Substitutions in a minibinder against an RNA polymerase sigma factor

The target was an RNA polymerase sigma factor from Actinomycetota, possibly a single domain of it.

Target sequence: MAEHPDHGSLPALAAAARTGDRAALTELITQTSPTVWRVCAALVDVASADDLTQDTYVRAIGALQRFRGDASPLSWLIAIARRVCADEIAGRQRRRRLADRLQIHRRADSGEPLPTVALSVALAQLPRDRLEAFLLTAVAGFSYAEAAAVFDCPVGTIRSRVSRARSDLHRALSDEPGFGGRLTG

Starting minibinder sequence: NIVDSLRAQAKTGEDLRLFERALDLLLRAIAVPSPEQVPDPDGRNDRRFHAIARELKATIDELIASIRRNQ

Modelled complex:
């Protein structure tokens, strides 16, 4: 069977998937899953990204009838992914606090180089909205306009969050040996 | 976070080289002063930040592809 000319349009695929067209659903997932995966990897980690992507689609398929087309299908999927990721992060924090209280945790220090550790600490200290804006634009490669669409907020809000995240990270890393010299390289 | 995760999944010498490049690019992007730290009326720092971020994205894409080829 030859492919139809509009199978690459996300709104058309979402509309067909809502009517039970399984080929359209499969294609929607195929076209969007690399971006959903990249968001999950950026917001949580790579090791969990496959599972988080799957969880995103499980929730999305269950909510597909309620999708009204007010936002692009990709923006809608990423909103679900952000909630899936937030739930995972909250669950990890609960488990970590429990382990700390019972003193049954292993040391997380695996001998990683100090710049990696300092960076991880600095990232963990950012407010979530700044962290997400920074990771999506600097790491996942979203433009400010794309991130604004995903977060359903003005572009200026993304620009401000990224600027503040950069300033916070720069300040946090200023005491690390060799950090300032990276500008000249 | 994604930095720790990419390091943990980098198994080959090429993966580790790509990871180290990505880490260097990320730290260089953070080192670019933000407009709140240093006024940027000509947009020079903003352009430098975004140029580094584009290269970082390309490097992470290559690293993820390399990791997935080895699975």
């Amino acid at each position: 069977m030859a492919e139809h000319p509009d199978h690459g349009s996300l709104p058309a695929l979402a509309a067909a998937a809502r009517t039970g067209d399984r080929a359209a659903l499969t294609e929607l997932i195929t076209q969007t899953s690399p971006t959903v995966w990249r968001v999950c990897a950026a917001l949580v980690d790579v090791a969990s990204a496959d599972d988080l992507t799957q969880d995103t689609y499980v929730r999305a398929i269950g909510a597909l009838q309620r999708f009204r087309g007010d936002a692009s299908p990709l923006s809608w999927l990423i909103a679900i992914a952000r909630r899936v990721c937030a739930d995972e992060i909250a669950g990890r924090q609960r488990r970590r606090r429990l382990a700390d209280r019972l003193q049954i945790h292993r040391r997380a220090d695996s001998g990683e180089p100090l710049p990696t550790v300092a960076l991880s600490v600095a990232l963990a200290q950012l407010p979530r909205d700044r962290l997400e804006a920074f990771l999506l634009t600097a790491v996942a490669g979203f433009s400010y306009a794309e991130a604004a669409a995903v977060f359903d907020c003005p572009v200026g809000t993304i620009r401000s969050r990224v600027s503040r995240a950069r300033s916070d990270l720069h300040r946090a890393l200023s005491d690390e040996p060799g950090f300032g010299g990276r500008l000249t390289g | 976070n994604i930095v720790d995760s990419l390091r943990a999944q980098a198994k080959t010498g090429e993966d580790l080289r790509l990871f180290e490049r990505a880490l260097d690019l990320l730290l260089r992007a953070i080192a670019v002063p933000s407009p709140e730290q240093v006024p940027d009326p000509d947009g020079r720092n903003d352009r430098r930040f975004h140029a580094i971020a584009r290269e970082l994205k390309a490097t992470i894409d290559e690293l993820i592809a390399s990791i997935r080829r080895n699975q």

All structures and binding outcomes described here were computed, not measured.

1. Per the model, I30H+F49H probably impaired recognition of the target severely. The binder's Ile30, in helix 2, had nestled among target Phe134, Leu169, His170, Leu173 and Phe179, while its Phe49, in helix 3, lay against target Arg166. The mutant could not be placed reliably, so its contacts were unknown. Polar histidine plausibly suited these sites poorly, but neither substitution was tested alone. The starting sequence remained the working design.

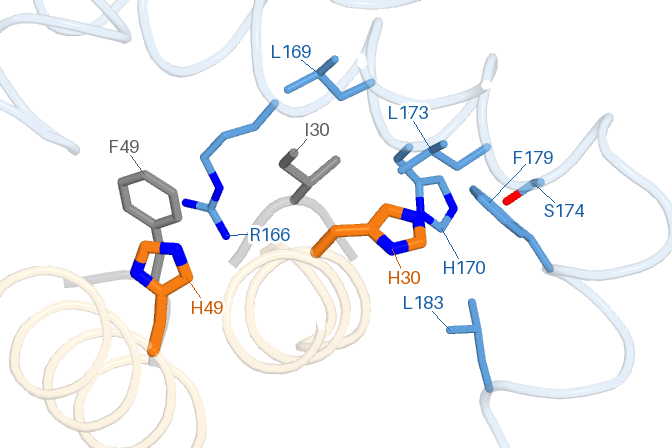
I30H+F49H near target Arg166, Leu169, His170, Leu173 and Phe179, with old side chains in gray, new ones in orange and target residues in blue. Dashes in these pictures mark polar contacts in a single prediction; some don't hold up in repeat predictions, and the text doesn't count them.

2. Binding was evaluated for V3T, which was predicted to hurt it. The binder's Val3, in helix 1, had rested against target Leu119, whereas threonine only grazed target Thr116, Leu119 and Ser120. Threonine has nearly the shape of valine, so the likely cost was a hydroxyl in place of a methyl group beside a nonpolar partner. Valine was kept.

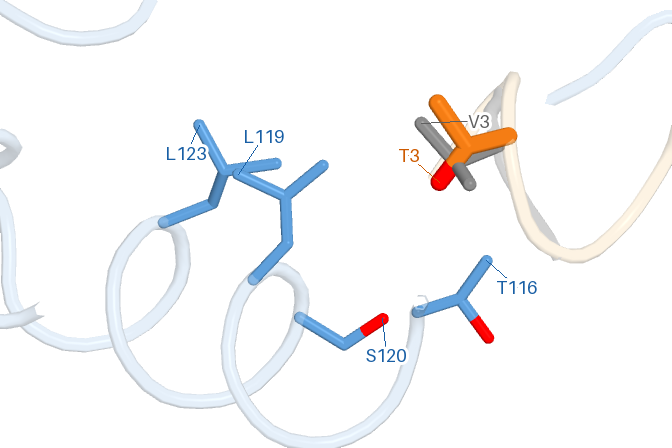
V3T with target Thr116, Leu119, Ser120 and Leu123.

3. What S5I+K57Y did to modelled binding was weaken it greatly. The binder's Ser5, in helix 1, had touched target Asp45 and hydrogen-bonded to the backbone of target Val46 and Ala47. Isoleucine, lacking a hydroxyl, kept only the Asp45 contact. In helix 3, binder Lys57 had met target Gly141, and tyrosine reached target Arg38 and Ala140 as well. The lost hydrogen bonds may have outweighed the added packing, and the pair was discarded.

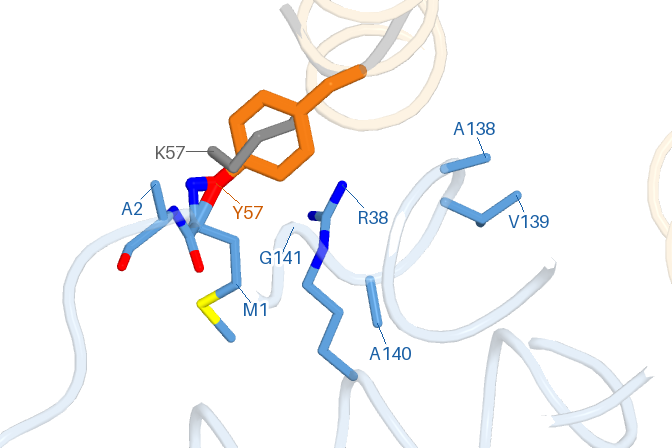
K57Y with target Arg38, Ala140 and Gly141.

4. The predicted affinity of the R7N mutant came out behind that of the working design. The binder's Arg7, in helix 1, had formed a salt bridge with target Glu112, which the shorter, neutral asparagine scarcely reached. Contacts were also gained and lost elsewhere, but the missing charge pair was the simplest explanation. Arginine stayed.

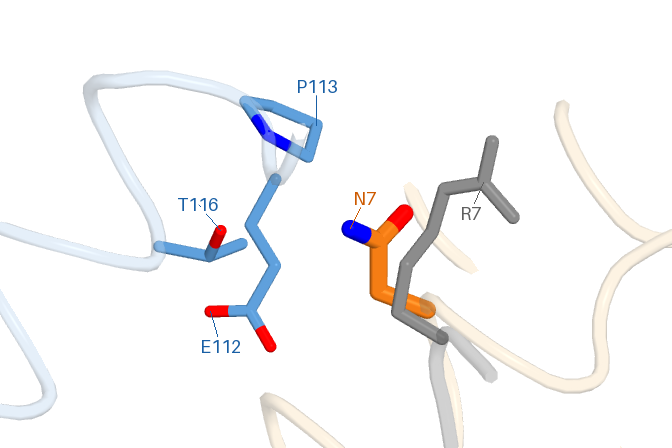
R7N with target Glu112, Pro113 and Thr116.

5. According to the model, S5W+F49W probably impaired recognition. Binder Trp5 lay across target Asp45, Val46 and Ala47 without serine's hydrogen bonds. Binder Trp49 kept phenylalanine's contact with target Arg166, added target Phe134, Ala138 and Val162, and hydrogen-bonded to target Tyr144. Meanwhile, binder Ile2 lost touch with target Ala42. The losses in helix 1 may have dominated, although the pairing left this open. Neither substitution was retained.

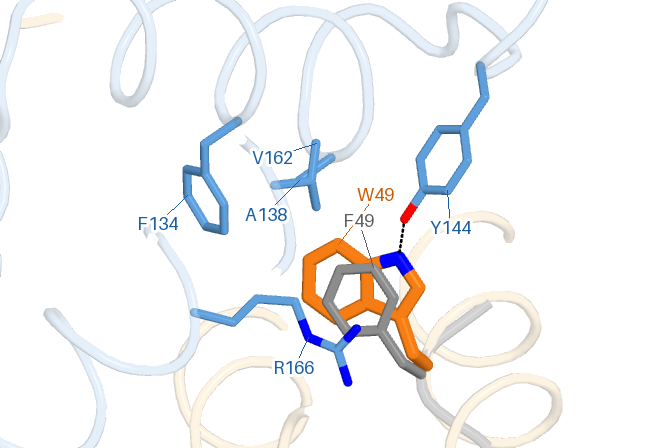
F49W with target Phe134, Ala138, Tyr144, Val162 and Arg166.

6. Binding was computed for R68V, and the substitution hurt it. The binder's Arg68, late in helix 3, had leaned on target Trp37 and formed a salt bridge with target Asp50. Valine made no lasting contact. Arginine's length and charge apparently suited an aromatic ring with an acid nearby, and the working design kept it.

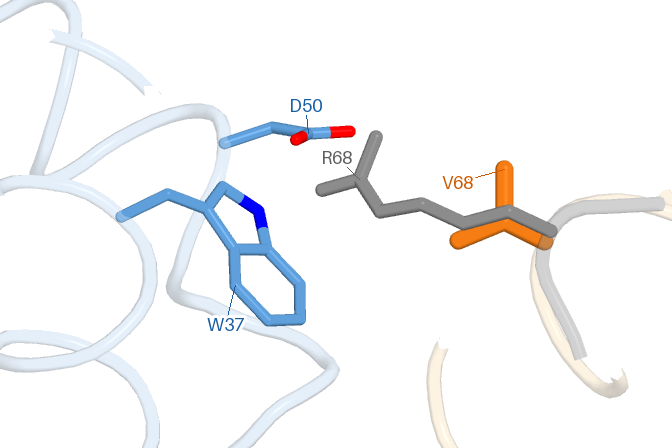
R68V with target Trp37 and Asp50.

7. The predicted effect of I2E was to weaken binding sharply. The binder's Ile2, in helix 1, had covered target Ala41 and Ala42. Glutamate lay against target Asp45 instead, and binder Val3 and Lys57 lost their respective contacts with target Leu119 and Gly141. Uncovering a nonpolar patch and bringing like charges together probably both contributed. The substitution was dropped.

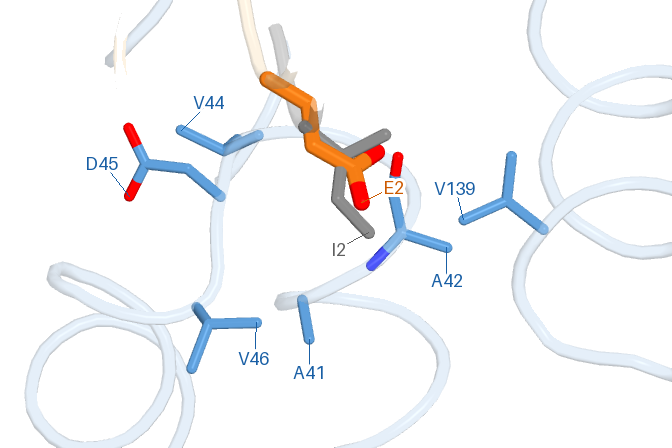
I2E with target Ala41, Ala42 and Asp45.

8. Set against the working design, the N1H mutant fell behind in computed affinity. The binder's N-terminal Asn1 had hydrogen-bonded to target Ser120, whereas histidine settled against target Leu131. New packing by binder Ile2 and Arg7 apparently did not make up for the lost bond, and asparagine remained.

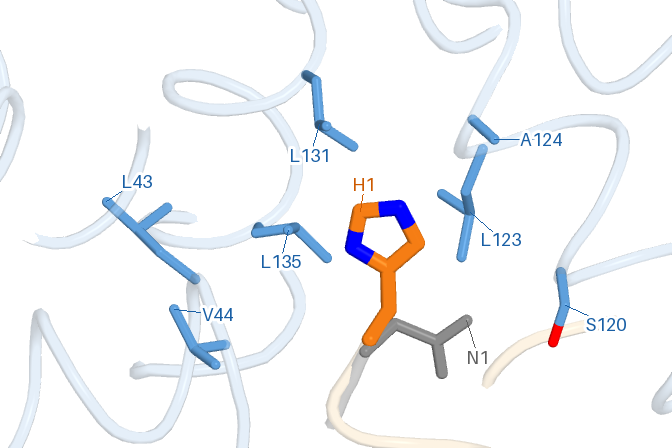
N1H with target Ser120 and Leu131.

9. Per the model, L23F probably enhanced recognition of the target. The binder's Leu23, in helix 2, had only brushed target Thr116 and Leu119. Phenylalanine engaged both, along with target Pro115, Phe179 and Arg182, suggesting that the larger ring filled a mostly nonpolar gap. Binder Ile2 also gained contact with target Val46, and binder Leu27 with target Phe179. This mutant became the working design.

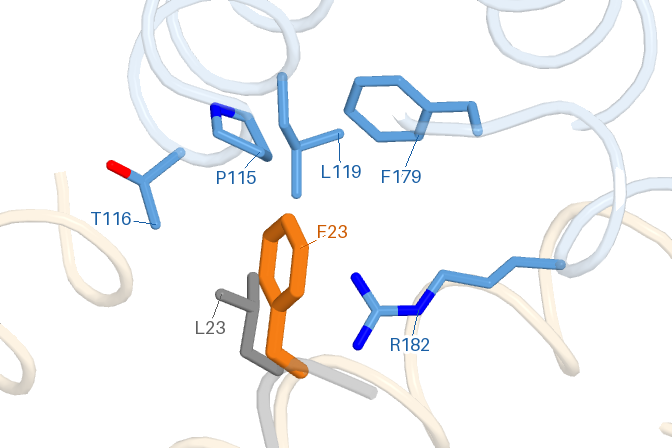
L23F with target Pro115, Thr116, Leu119, Phe179 and Arg182.

10. Binding was evaluated for A53K+L56R, which was predicted to hurt it badly. In helix 3, binder Ala53 and Leu56 had sat against target Ala138 and Val139, respectively. Lysine instead met target Thr137 and Gly141 and hydrogen-bonded to the backbone of target Phe142, while arginine touched target Ala138 and bonded to its backbone. Polar contacts elsewhere were lost, including a salt bridge from binder Asp46 to target Arg159. Long, charged side chains probably fitted this nonpolar stretch poorly, and neither was kept.

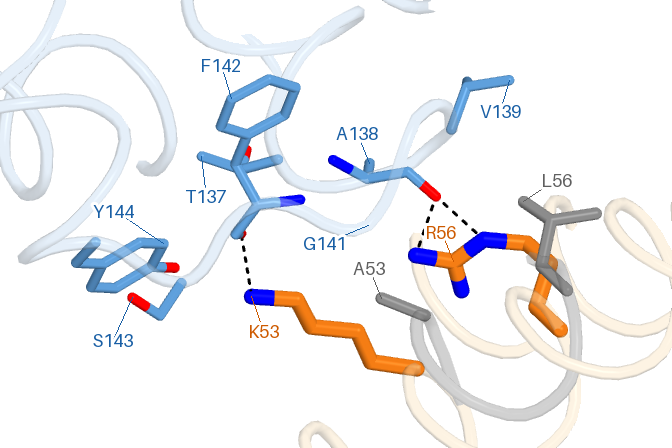
A53K+L56R with target Thr137, Ala138, Val139, Gly141 and Phe142.

11. What S5I+L56I did to predicted binding was weaken it greatly. Binder Ile5 touched target Asp45, as serine had, but binder Ile56 hardly reached target Val139, leucine's former partner. Backbone hydrogen bonds from binder Ile2 to target Val44 and from binder Val32 to target Arg166 also disappeared. Isoleucine branches close to the backbone, which may have disturbed the fit at either site. The working design was unchanged.

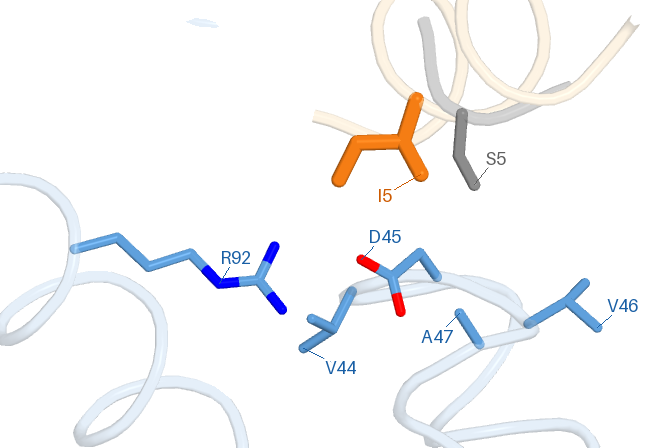
S5I with target Val44, Asp45, Val46 and Ala47.

12. The modelled affinity of the Q9M+P35L mutant came out ahead of that of the working design. In helix 1, binder Gln9 had skimmed target Val46 and Ala47, whereas methionine settled against Val46. In the loop after helix 2, binder Pro35 had scarcely met target Ser163. Leucine lay against target Arg159 and Ser163, and its backbone hydrogen-bonded to the latter. The backbone of binder Pro33 also gained a bond to target Arg166. Added packing or a loop relieved of proline's constraint could have explained the gain, and both substitutions were carried forward.

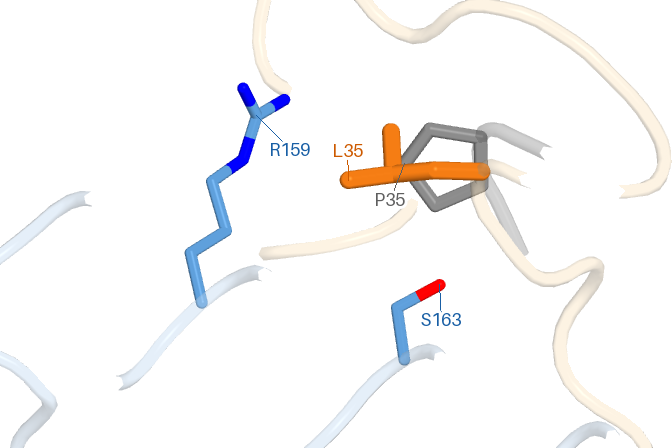
P35L with target Arg159 and Ser163.

13. In the model, D40W+F49W probably impaired recognition severely. The binder's loop residue Asp40 had held target Arg159 through a salt bridge and a backbone hydrogen bond. Binder Phe49 by now sat among target Phe134, Thr137, Ala138, Tyr144, Val162 and Arg166. Neither tryptophan kept a stable contact, and the binder shifted, losing interactions at its Asp4, Ala31 and Leu35. Lost charge, excess bulk or both may have been responsible. The pair was rejected.

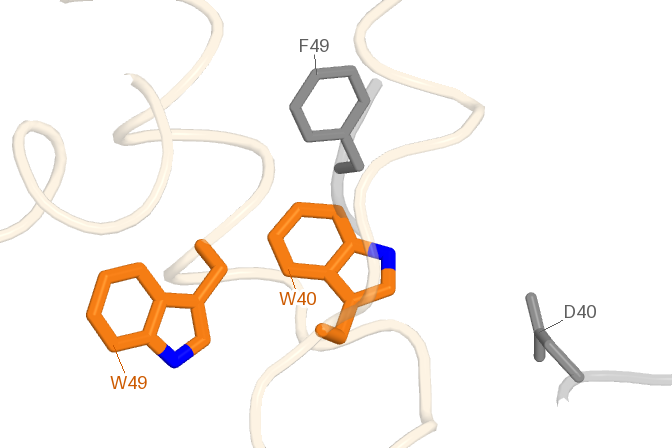
D40W+F49W, with the old binder laid onto the new pose and no target residue close enough to draw.

14. Binding was computed for E36Q, which neither helped nor hurt it appreciably. The binder's loop residue Glu36 had hydrogen-bonded to target Ser167 and formed a salt bridge with target Arg171. Glutamine instead bonded to target Ser163 and lay against target Arg164. This polar surface seemingly offered alternative partners, making the charge dispensable. The working design kept glutamate.

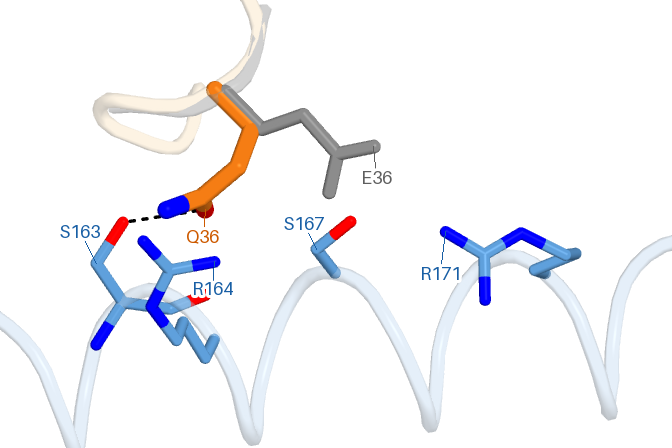
E36Q with target Ser163, Arg164, Ser167 and Arg171.

15. What M9G+L35I did to predicted binding was leave it about as it was. Binder Gly9 gave up methionine's contact with target Val46, while binder Ile35 reproduced leucine's contacts with target Arg159 and Ser163, including the backbone hydrogen bond. Binder Ser5 now touched target Val46, and binder Asn1 gained a backbone bond to target Val44. Methionine may have mattered little, or these changes may have covered its loss. The mutant was not adopted.

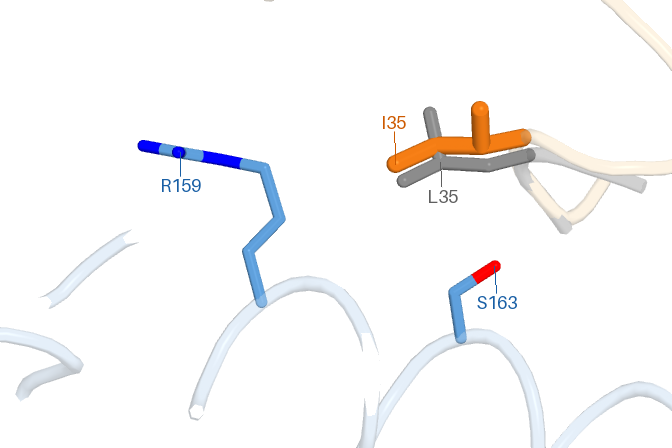
L35I with target Arg159 and Ser163.

16. The computed affinity of the A53P mutant fell far behind that of the working design. Binder Ala53 had rested on target Ala138, whereas proline made only glancing contact there and with target Thr137. Proline lacks the amide hydrogen a helix needs, so it probably distorted helix 3. The loop contacts of binder Pro33 and Leu35 also suffered, although binder Ala29 gained a backbone bond to target Arg166. Alanine was retained.

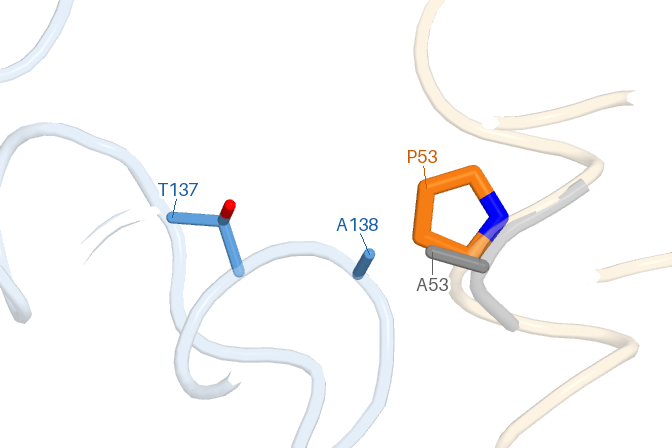
A53P with target Thr137 and Ala138.

17. Per the model, I30W+K57Y probably impaired recognition greatly. Binder Ile30 had fitted against target Phe134, Leu169 and His170, while tryptophan met target Arg166, Leu169 and Leu173. Binder Tyr57 engaged target Arg38, Ala140 and Gly141, which lysine had only grazed, and its backbone bonded to Arg38. The binder shifted and lost contacts at its Ala31, Pro33 and Asp46. Tryptophan may have overfilled its site, though tyrosine's part was not isolated. Neither was kept.

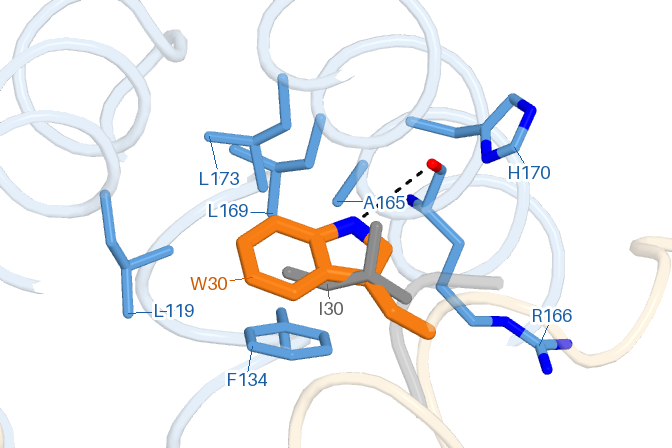
I30W with target Phe134, Arg166, Leu169, His170 and Leu173.

The best design overall carried Q9M+L23F+P35L. It was predicted to bind far better than the starting design, and its interface was modelled with confidence.

Final sequence: NIVDSLRAMAKTGEDLRLFERAFDLLLRAIAVPSLEQVPDPDGRNDRRFHAIARELKATIDELIASIRRNQ

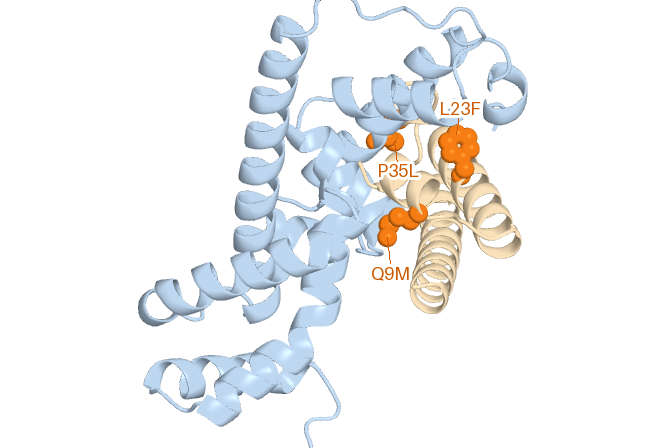
The whole final complex, with the target in pale blue, the binder in pale orange and the side chains that differ from the start as orange spheres.

The predictions favored nonpolar side chains sized to their sites. The clearest gain came from binder Phe23, whose ring lay among target Pro115, Thr116, Leu119 and Arg182. Single substitutions also supported binder Ile2 over target Ala41 and Ala42, binder Val3 against target Leu119, and the helix-compatible binder Ala53 against target Ala138. The binder's Ile30 and Phe49, both beside target Phe134, looked worth preserving, as did its Ser5 and Leu56, although these were changed only in pairs. At binder position 35, leucine and isoleucine made equivalent contacts with target Arg159 and Ser163.

Among the binder's polar residues, the predictions favored Asn1, bonded to target Ser120, and arginine at positions 7 and 68, although neither arginine showed a steady contact in the final model. In that model, binder acids met the target's arginines: Asp24 with Arg182, Asp40 and Asp46 with Arg159, and Asp61 with Arg38. Their separate contributions went untested, and binder position 36 tolerated losing its charge.

The predictions disfavored polar or charged side chains on the target's nonpolar patches and proline within helix 3. Every mutant carrying a new tryptophan or tyrosine also fared worse, always alongside a second substitution, so a larger side chain that touched more of the target was no guarantee of better predicted binding.